Target, an HTH hxlR-type domain-containing protein: MFVSECYAENVIVLLSKKWSLTVLAHLHEKKVLRFNELIRNIGIISPKSLSQRLKELISMGIVAKQQYNEIPPRVEYSLTESGKDLTTIFKDLEAWGKKWGKKSRT

Starting binder, a nanobody (VHH): EVQLLESGGGLVQPGGSLRLSCAASGFDIEYYIMSWVRQAPGKGPEWVSGIVGYSGSIYYADSVKGRFTISRDNSKNTLYLQMNSLRAEDTAVYYCARYDDTRDEDSRFYRGQGTLVTVSS

This is the structural model for those sequences.
Amino acid sequence: MFVSECYAENVIVLLSKKWSLTVLAHLHEKKVLRFNELIRNIGIISPKSLSQRLKELISMGIVAKQQYNEIPPRVEYSLTESGKDLTTIFKDLEAWGKKWGKKSRT
Amino acid sequence: EVQLLESGGGLVQPGGSLRLSCAASGFDIEYYIMSWVRQAPGKGPEWVSGIVGYSGSIYYADSVKGRFTISRDNSKNTLYLQMNSLRAEDTAVYYCARYDDTRDEDSRFYRGQGTLVTVSS
Repeated sequence: MFVSECYAENVIVLLSKKWSLTVLAHLHEKKVLRFNELIRNIGIISPKSLSQRLKELISMGIVAKQQYNEIPPRVEYSLTESGKDLTTIFKDLEAWGKKWGKKSRT
Repeated sequence: EVQLLESGGGLVQPGGSLRLSCAASGFDIEYYIMSWVRQAPGKGPEWVSGIVGYSGSIYYADSVKGRFTISRDNSKNTLYLQMNSLRAEDTAVYYCARYDDTRDEDSRFYRGQGTLVTVSS
């Protein structure tokens, strides 16, 4: 039986949802993206799914949304400091995969 | 296909009110930047107001703040502009618009045919 506190539980649940890691990977690679850029770059994500994942990632403090006072407004998404720290886990996972995993097959 | 149909324009006296509607089809306005743009005779287009659909943020041009109110009904896929305290300077064709901002040459701007608002005594 685990102790009553699990600091990673909520983020693990979020990251297990479809598109969560994909969104983070694109923001990690490109630094700053707009909503329609994420749609185009991922290709097969619906606007509804992307909107929901972004709301959840923002609520967890992993992604930041910035709206600039322009006409029309420019809205951009990026990783927070917390989100950048989180993505360092992907480097360890990739290293593990190079050592122990198999490459994807077609 | 993306379609935008504006309605509700007409002739009104200064100080009067009108409510514009925009029926959208082919997409859900909830997930796009939706705006009202107006063009007065002999002048360039002017952004009046908009909603960033996927965030709910609203903006207004300074020239209409406090007089115009943008709203939407996502269940009816309809955008609205309530125009109060109308002035002669508000006379223009008003367009409902969708803007797909991708920061490159593939950015898209869609609008309807517009609805004429004339403010004259």

The site spanned a helical region of the target and a neighbouring pair of strands. On one side, Arg34 and the helix residues Asn36, Glu37 and Arg40 formed a polar, charged patch facing the binder's CDR3. On the other, Ile71, Pro72 and Pro73 formed a nonpolar loop, flanked by the strand residues Lys65, Gln67 and Val75, which faced CDR2. CDR1 lay against target Pro47, Lys48 and Ser51.

All structures and outcomes here were computed with a structural model, and none was checked by experiment. Residues are numbered sequentially along each chain, without an antibody numbering scheme. Each trial was made from, and compared with, the best design so far, called the template.

## Trial 1: Ser57 and Asp101

Ser57→His in CDR2 was paired with Asp101→Gln in CDR3. The serine had hydrogen-bonded to target Gln67, and the aspartate had lain against target Arg34 in a salt bridge. The modelled interaction got weaker, and the binder could not be placed reliably. Glutamine lacks the charge for that bridge, and histidine may have been too bulky to replace serine, but the two effects could not be separated.

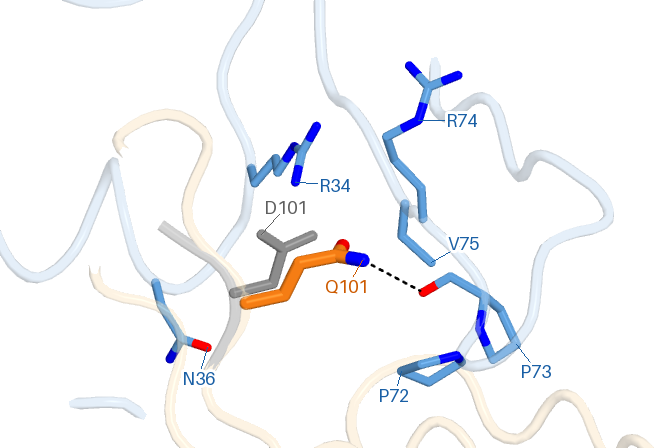
Asp101→Gln near target Arg34 and Pro73, with the old side chain gray, the new one orange and target residues blue. Here and below, any dashes link polar atoms that lie close in one sampled model; a bond that most other predictions lack is treated as absent in the text.

## Trial 2: Val52 and Thr102

This trial combined Val52→Ile in CDR2 with Thr102→Tyr in CDR3. Val52 had touched target Pro73, while Thr102 had rested on target Asn36, Glu37 and Arg40. Together the edits strengthened the modelled interaction, and both entered the template.

Ile52 reached target Val75 as well as Pro73, and Tyr102 lay against Asn36 and Arg40. Either the added nonpolar contact or the broad ring beside the arginine could have helped; this trial alone did not distinguish them.

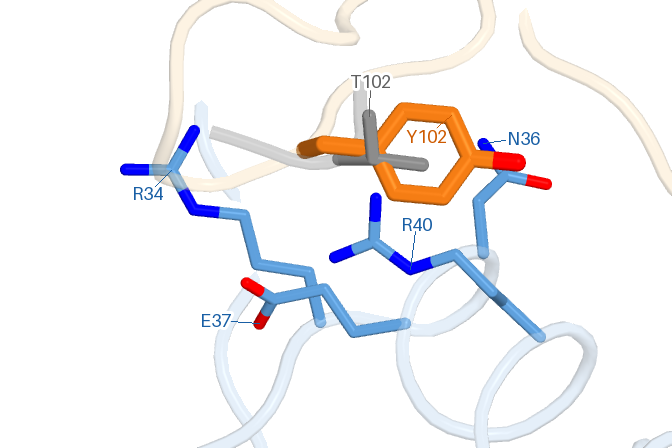
Thr102→Tyr with target Arg34, Asn36, Glu37 and Arg40.

## Trial 3: Asp101

Asp101→Ile put a branched hydrocarbon in place of the binder's salt-bridge partner for target Arg34. The modelled interaction became much weaker. No dependable pose emerged, so the new contacts were unknown. As with glutamine, the negative charge was gone, which suggested that the pairing with Arg34 helped anchor CDR3.

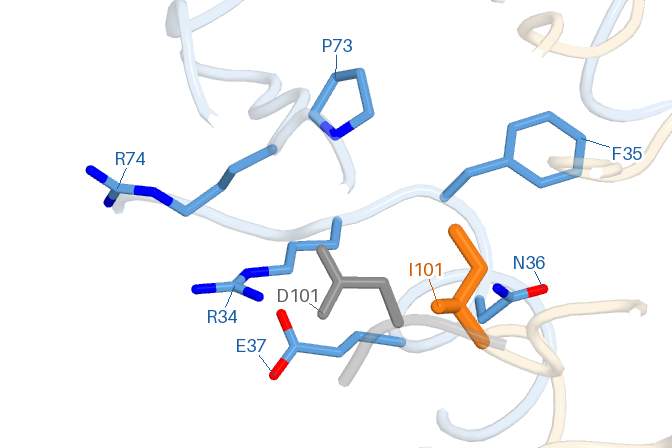
Asp101→Ile laid onto the template's pose, near target Arg34, Phe35 and Asn36.

## Trial 4: Ser55

In CDR2, Ser55 had only grazed target Lys65 and Gln67. With Ser55→Ile, the modelled interaction grew stronger, and the edit was kept. The isoleucine settled against target Lys65 and Val75. Lysine carries a long hydrocarbon stem beneath its charge, so these two residues probably offered a nonpolar surface that serine had been too small and polar to use.

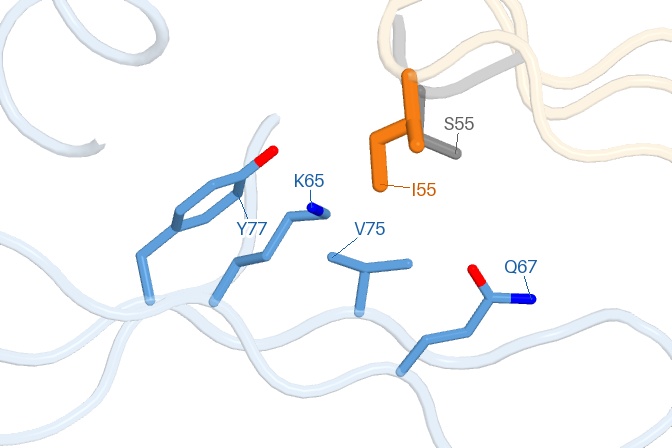
Ser55→Ile beside target Lys65, Gln67, Val75 and Tyr77.

## Trial 5: Ile55

Ile55→Pro replaced the side chain now resting on target Lys65 and Val75. A much weaker modelled interaction followed. Proline scarcely reached Lys65, and neighbouring contacts shifted: binder Tyr54 left target Phe35 for Ser51, and binder Tyr59 lost target Pro73. New contacts from binder Trp47 and Ile52 did not compensate. Proline restricts the backbone and may have reshaped CDR2 as a whole.

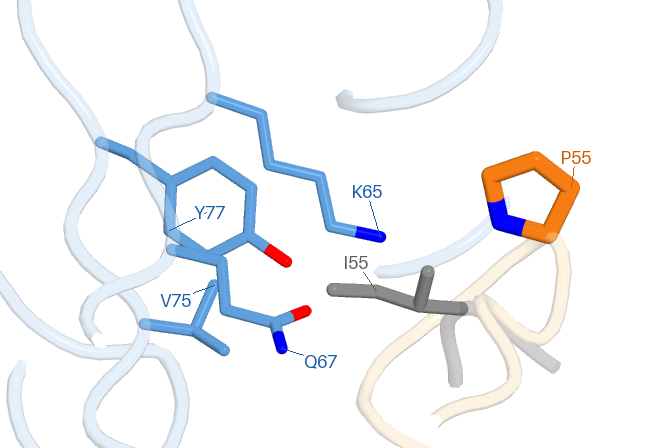
Ile55→Pro with target Lys65, Gln67 and Val75.

## Trial 6: Ile55 and Tyr102

Ile55→Asp came with the reversion Tyr102→Thr. In the template, the isoleucine touched target Lys65 and Val75, and the tyrosine touched target Asn36, Glu37 and Arg40. The pair weakened the modelled interaction.

Asp55 formed a salt bridge with Lys65, while Thr102 touched Glu37 and made a backbone hydrogen bond with target Arg34. These polar contacts apparently did not repay the lost packing, although neither edit could be blamed individually.

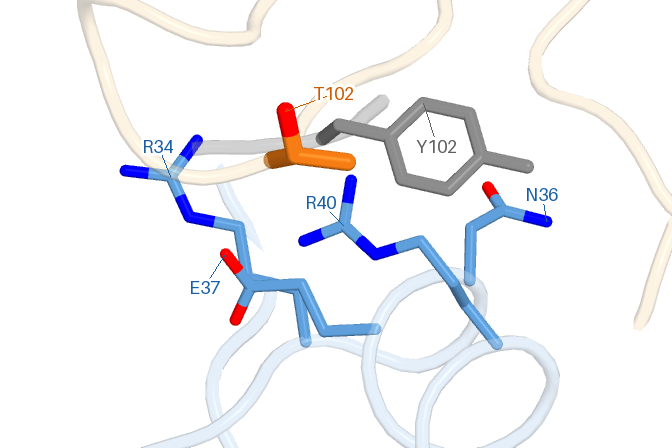
Tyr102→Thr near target Arg34, Asn36, Glu37 and Arg40.

## Trial 7: Tyr102

Tyr102→Lys exchanged the ring lying on target Asn36, Glu37 and Arg40 for a flexible, positively charged chain. The modelled interaction weakened sharply, leaving no trustworthy pose. Lysine could in principle have paired with Glu37, but target Arg34 and Arg40 stood nearby. Repulsion from them may have added to the cost of losing the ring.

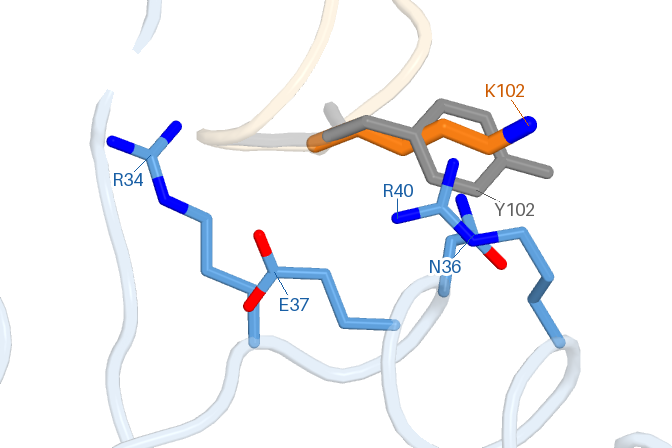
Tyr102→Lys among target Arg34, Asn36, Glu37 and Arg40.

## Trial 8: Asp100

Asp100→Tyr altered a CDR3 residue that had only brushed target Asn36. The modelled interaction was far weaker, and the binder's placement became uncertain. So faint a contact did not explain the loss. The aspartate may have supported the shape of CDR3, or there may have been no room for a large ring.

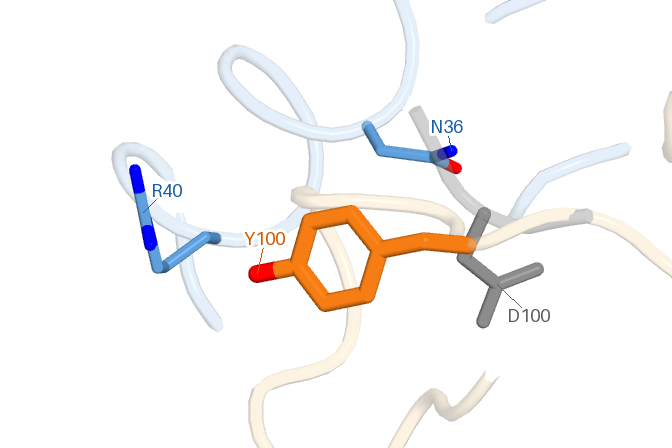
Asp100→Tyr laid onto the template's pose, with target Asn36 and Arg40.

## Trial 9: Tyr59

Tyr59→Met changed a CDR2 residue that sat against target Pro73. This made the modelled interaction stronger, and Met59 joined the template.

Methionine kept the Pro73 contact and added target Asn69. Among other shifts, binder Ile33 reached Pro73 and binder Asp101 gained a backbone hydrogen bond with target Asn36, while Tyr102 lost touch with target Glu37. A slimmer, more flexible side chain probably let the target's loop fit more closely against the binder.

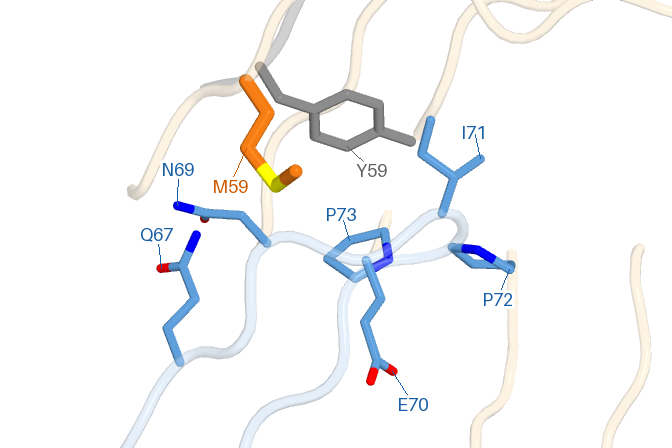
Tyr59→Met beside target Asn69, Ile71, Pro72 and Pro73.

## Trial 10: Asp104

Asp104→Glu lengthened by one carbon a CDR3 side chain that had formed a salt bridge with target Arg40. The modelled interaction came out weaker. Glu104 held no consistent contact with the target, and binder Arg103 no longer lay against target Arg34. Since the charge was unchanged, the bridge seemed to depend on the shorter reach of aspartate.

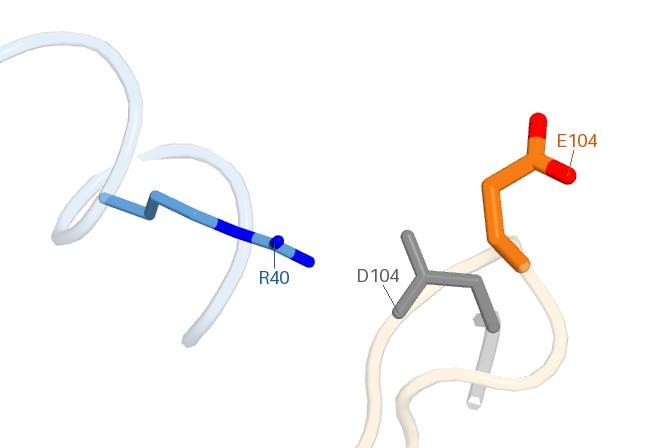
Asp104→Glu with target Arg40.

## Trial 11: Tyr102

Tyr102→His placed a smaller, more polar ring where tyrosine had covered target Asn36 and Arg40. The result was a far weaker modelled interaction.

Histidine touched and hydrogen-bonded to Arg40 and made a backbone hydrogen bond with target Arg34. However, it lost Asn36, and the salt bridge from binder Asp106 to Arg40 disappeared. The larger ring may have both covered the helix and held Arg40 within reach of its acidic partners.

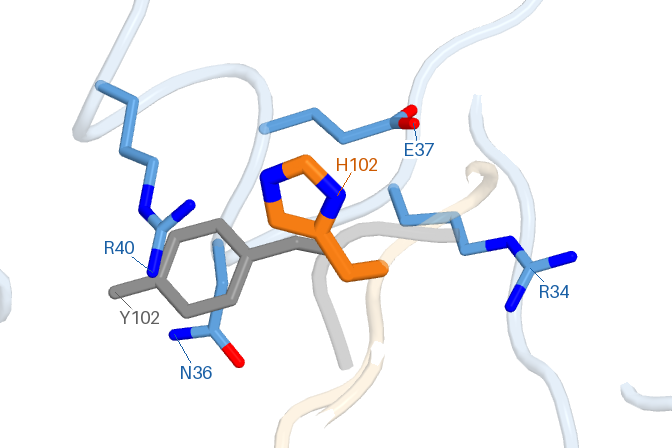
Tyr102→His near target Arg34, Asn36 and Arg40.

## Trial 12: Tyr102 and Arg103

Tyr102→Thr and Arg103→Tyr together moved the aromatic ring one place along CDR3. Tyr102 had touched target Asn36 and Arg40. Arg103 had formed a salt bridge with target Glu37, hydrogen-bonded to the backbone of target Val32 and lain against the like-charged Arg34. The modelled interaction got much weaker.

Tyr103 contacted target Arg34, Glu37 and Glu76, and Thr102 contacted Arg34, Asn36 and Glu37. Binder Asp106 again lost its bridge to Arg40, and binder Phe109 left target Pro72. A ring at 103 apparently could not stand in for one at 102, though either edit may have contributed.

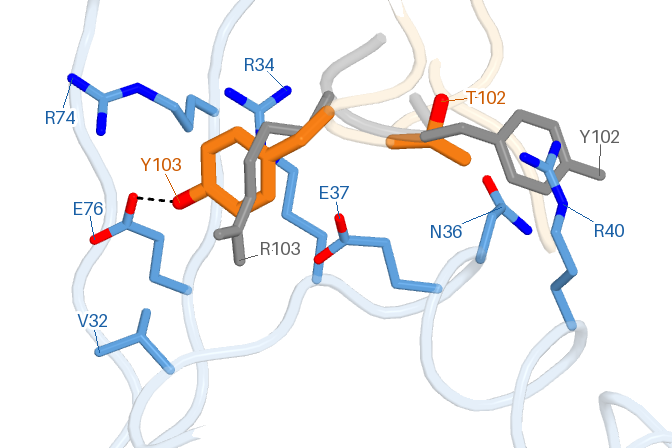
Arg103→Tyr and Tyr102→Thr with target Arg34, Asn36, Glu37, Arg40 and Glu76.

## Trial 13: Ile52

Ile52→Val restored the starting residue where isoleucine now touched target Gln67, Pro73 and Val75. The modelled interaction was essentially unchanged, and the template kept Ile52. Valine held Pro73 and Val75 but not Gln67, and binder Ile33 lost Pro73. The extra carbon seemed to matter little, which pointed to Tyr102 as the likelier source of the gain in trial 2.

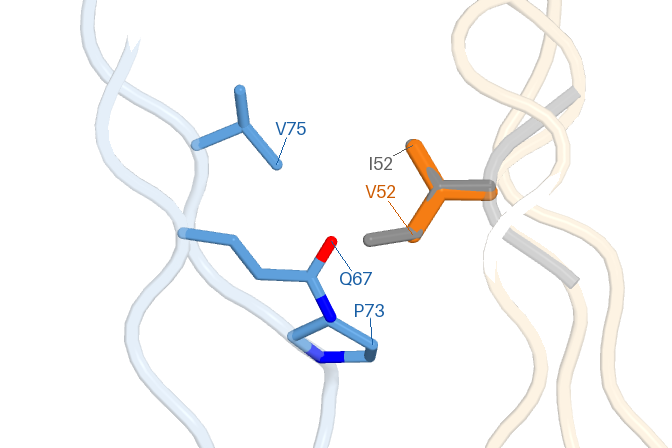
Ile52→Val beside target Gln67, Pro73 and Val75.

## Trial 14: Ile55

Ile55→Leu moved the branch point of a side chain that, in this template, rested on target Lys65 alone. The modelled interaction weakened greatly. Leucine touched both Lys65 and Val75, so its own contacts did not account for the result. Farther away, binder Phe109 lost target Pro72, and binder Arg103 stopped packing against target Arg34. Isoleucine's branching next to the backbone may have mattered for how the binder sat.

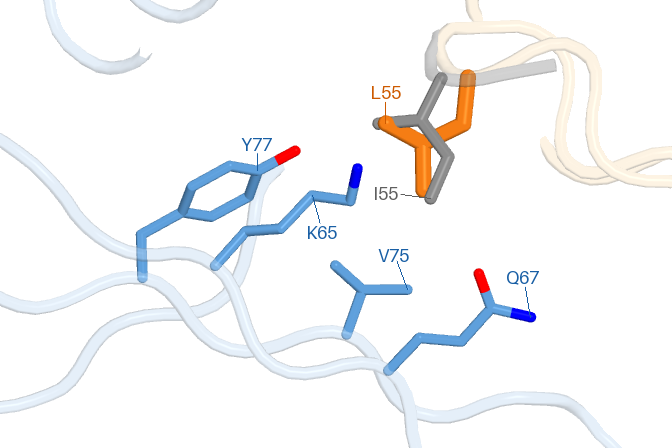
Ile55→Leu near target Lys65, Val75 and Tyr77.

## Trial 15: Asp100

Asp100→Leu put a nonpolar side chain at the position that lightly touched target Asn36. This left the modelled interaction much weaker, with no reliable pose from which to read contacts. Leucine is closer to aspartate in shape than tyrosine is, so the two results together suggested that CDR3 relied on the aspartate's charge or hydrogen bonding.

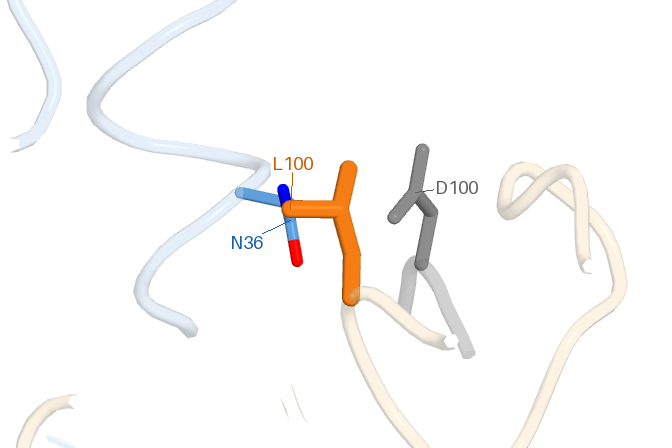
Asp100→Leu laid onto the template's pose, beside target Asn36.

## Trial 16: Tyr99

Tyr99→Leu replaced a CDR3 ring that had leaned on target Pro72. The modelled interaction turned far weaker. Leucine still reached Pro72, but binder Phe109 no longer did, and new contacts from binder Tyr31 and Arg103 did not make up the difference. Aromatic faces pack well against proline, and Tyr99 may also have helped position Phe109.

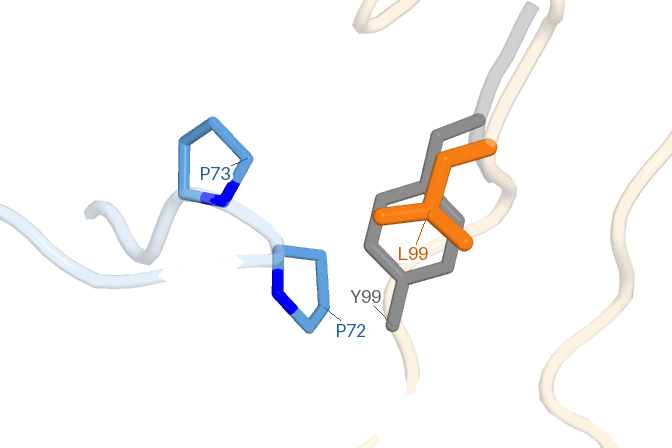
Tyr99→Leu with target Pro72 and Pro73.

## Trial 17: Tyr102

Tyr102→Ser kept a hydroxyl but removed the ring that lay on target Asn36 and Arg40. The edit greatly weakened the modelled interaction. Serine hydrogen-bonded to Arg40, yet binder Asp104 and Asp106 both lost their salt bridges to that arginine, and binder Tyr31 lost target Ser51. This supported the idea that tyrosine organised the charged contacts around Arg40.

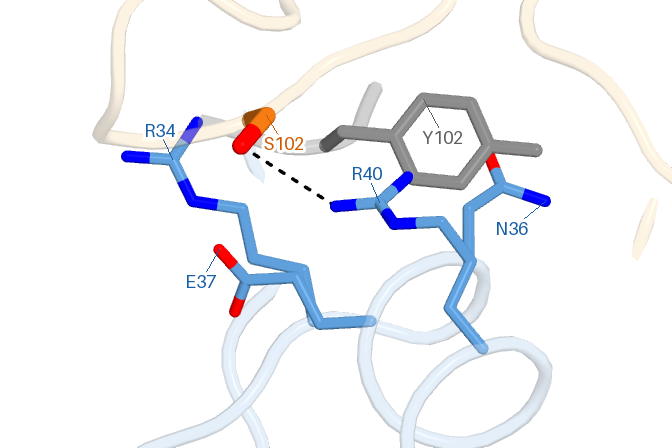
Tyr102→Ser near target Asn36, Glu37 and Arg40.

## Trial 18: Arg103

Arg103→Gly removed the side chain that had bridged to target Glu37, bonded to the Val32 backbone and pressed against the positively charged Arg34. The modelled interaction got stronger, and the edit was carried forward.

Glycine made only glancing contact with Arg34. Binder Met59 lost target Asn69, binder Asp101 lost its backbone bond with target Asn36, and binder Asp104 came near the like-charged Glu37. Relief of repulsion between the two arginines, or greater backbone freedom, may have outweighed these costs.

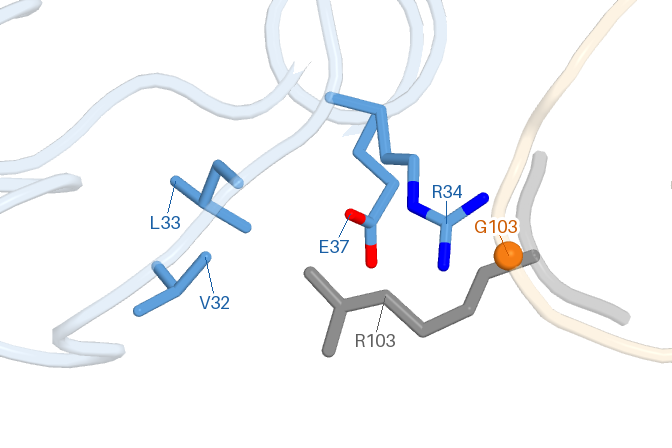
Arg103→Gly with target Val32, Leu33, Arg34 and Glu37.

## The final design and what the target favored

The best design came from trial 18 and carried Val52→Ile, Ser55→Ile, Tyr59→Met, Thr102→Tyr and Arg103→Gly. Its modelled interaction was far stronger than that of the starting binder, and its interface was predicted with confidence.

Final sequence: EVQLLESGGGLVQPGGSLRLSCAASGFDIEYYIMSWVRQAPGKGPEWVSGIIGYIGSIMYADSVKGRFTISRDNSKNTLYLQMNSLRAEDTAVYYCARYDDYGDEDSRFYRGQGTLVTVSS

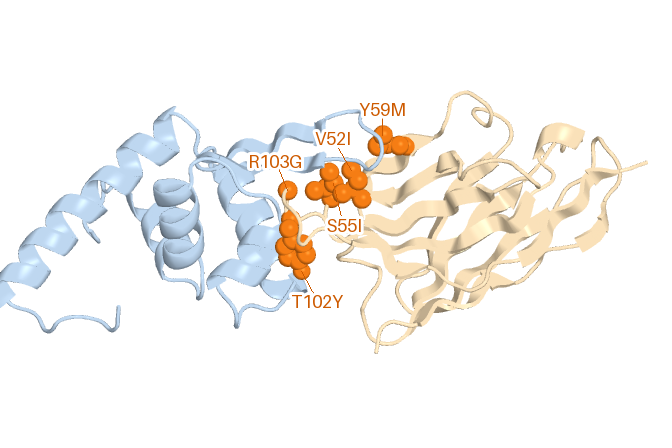
The whole final complex, with the target pale blue, the binder pale orange and side chains that differ from the start as orange spheres.

At the charged patch, the predictions favored an acidic CDR3 built around one large ring. Binder Asp101 paired with target Arg34, Asp104 and Asp106 paired with target Arg40, and Tyr102 covered target Asn36 and Arg40. Aspartate was also preferred at binder position 100, despite little direct contact, and glycine was preferred to arginine at 103.

Along the target's loop and strands, they favored nonpolar side chains of particular shapes: binder Tyr99, accompanied by Phe109, on target Pro72; Met59 and either isoleucine or valine at 52 on target Pro73; and Ile55 against target Lys65. Binder Tyr31, Ile33, Trp47, Tyr54 and Ser57 completed the interface, but none was tested on its own.

The predictions argued against removing the charge at binder positions 100 or 101, trading Tyr102 for a smaller or positive residue, and placing proline at 55. Even conservative edits, leucine at 55 and glutamate at 104, weakened the modelled interaction, so side-chain shape appeared to matter alongside charge and hydrophobicity.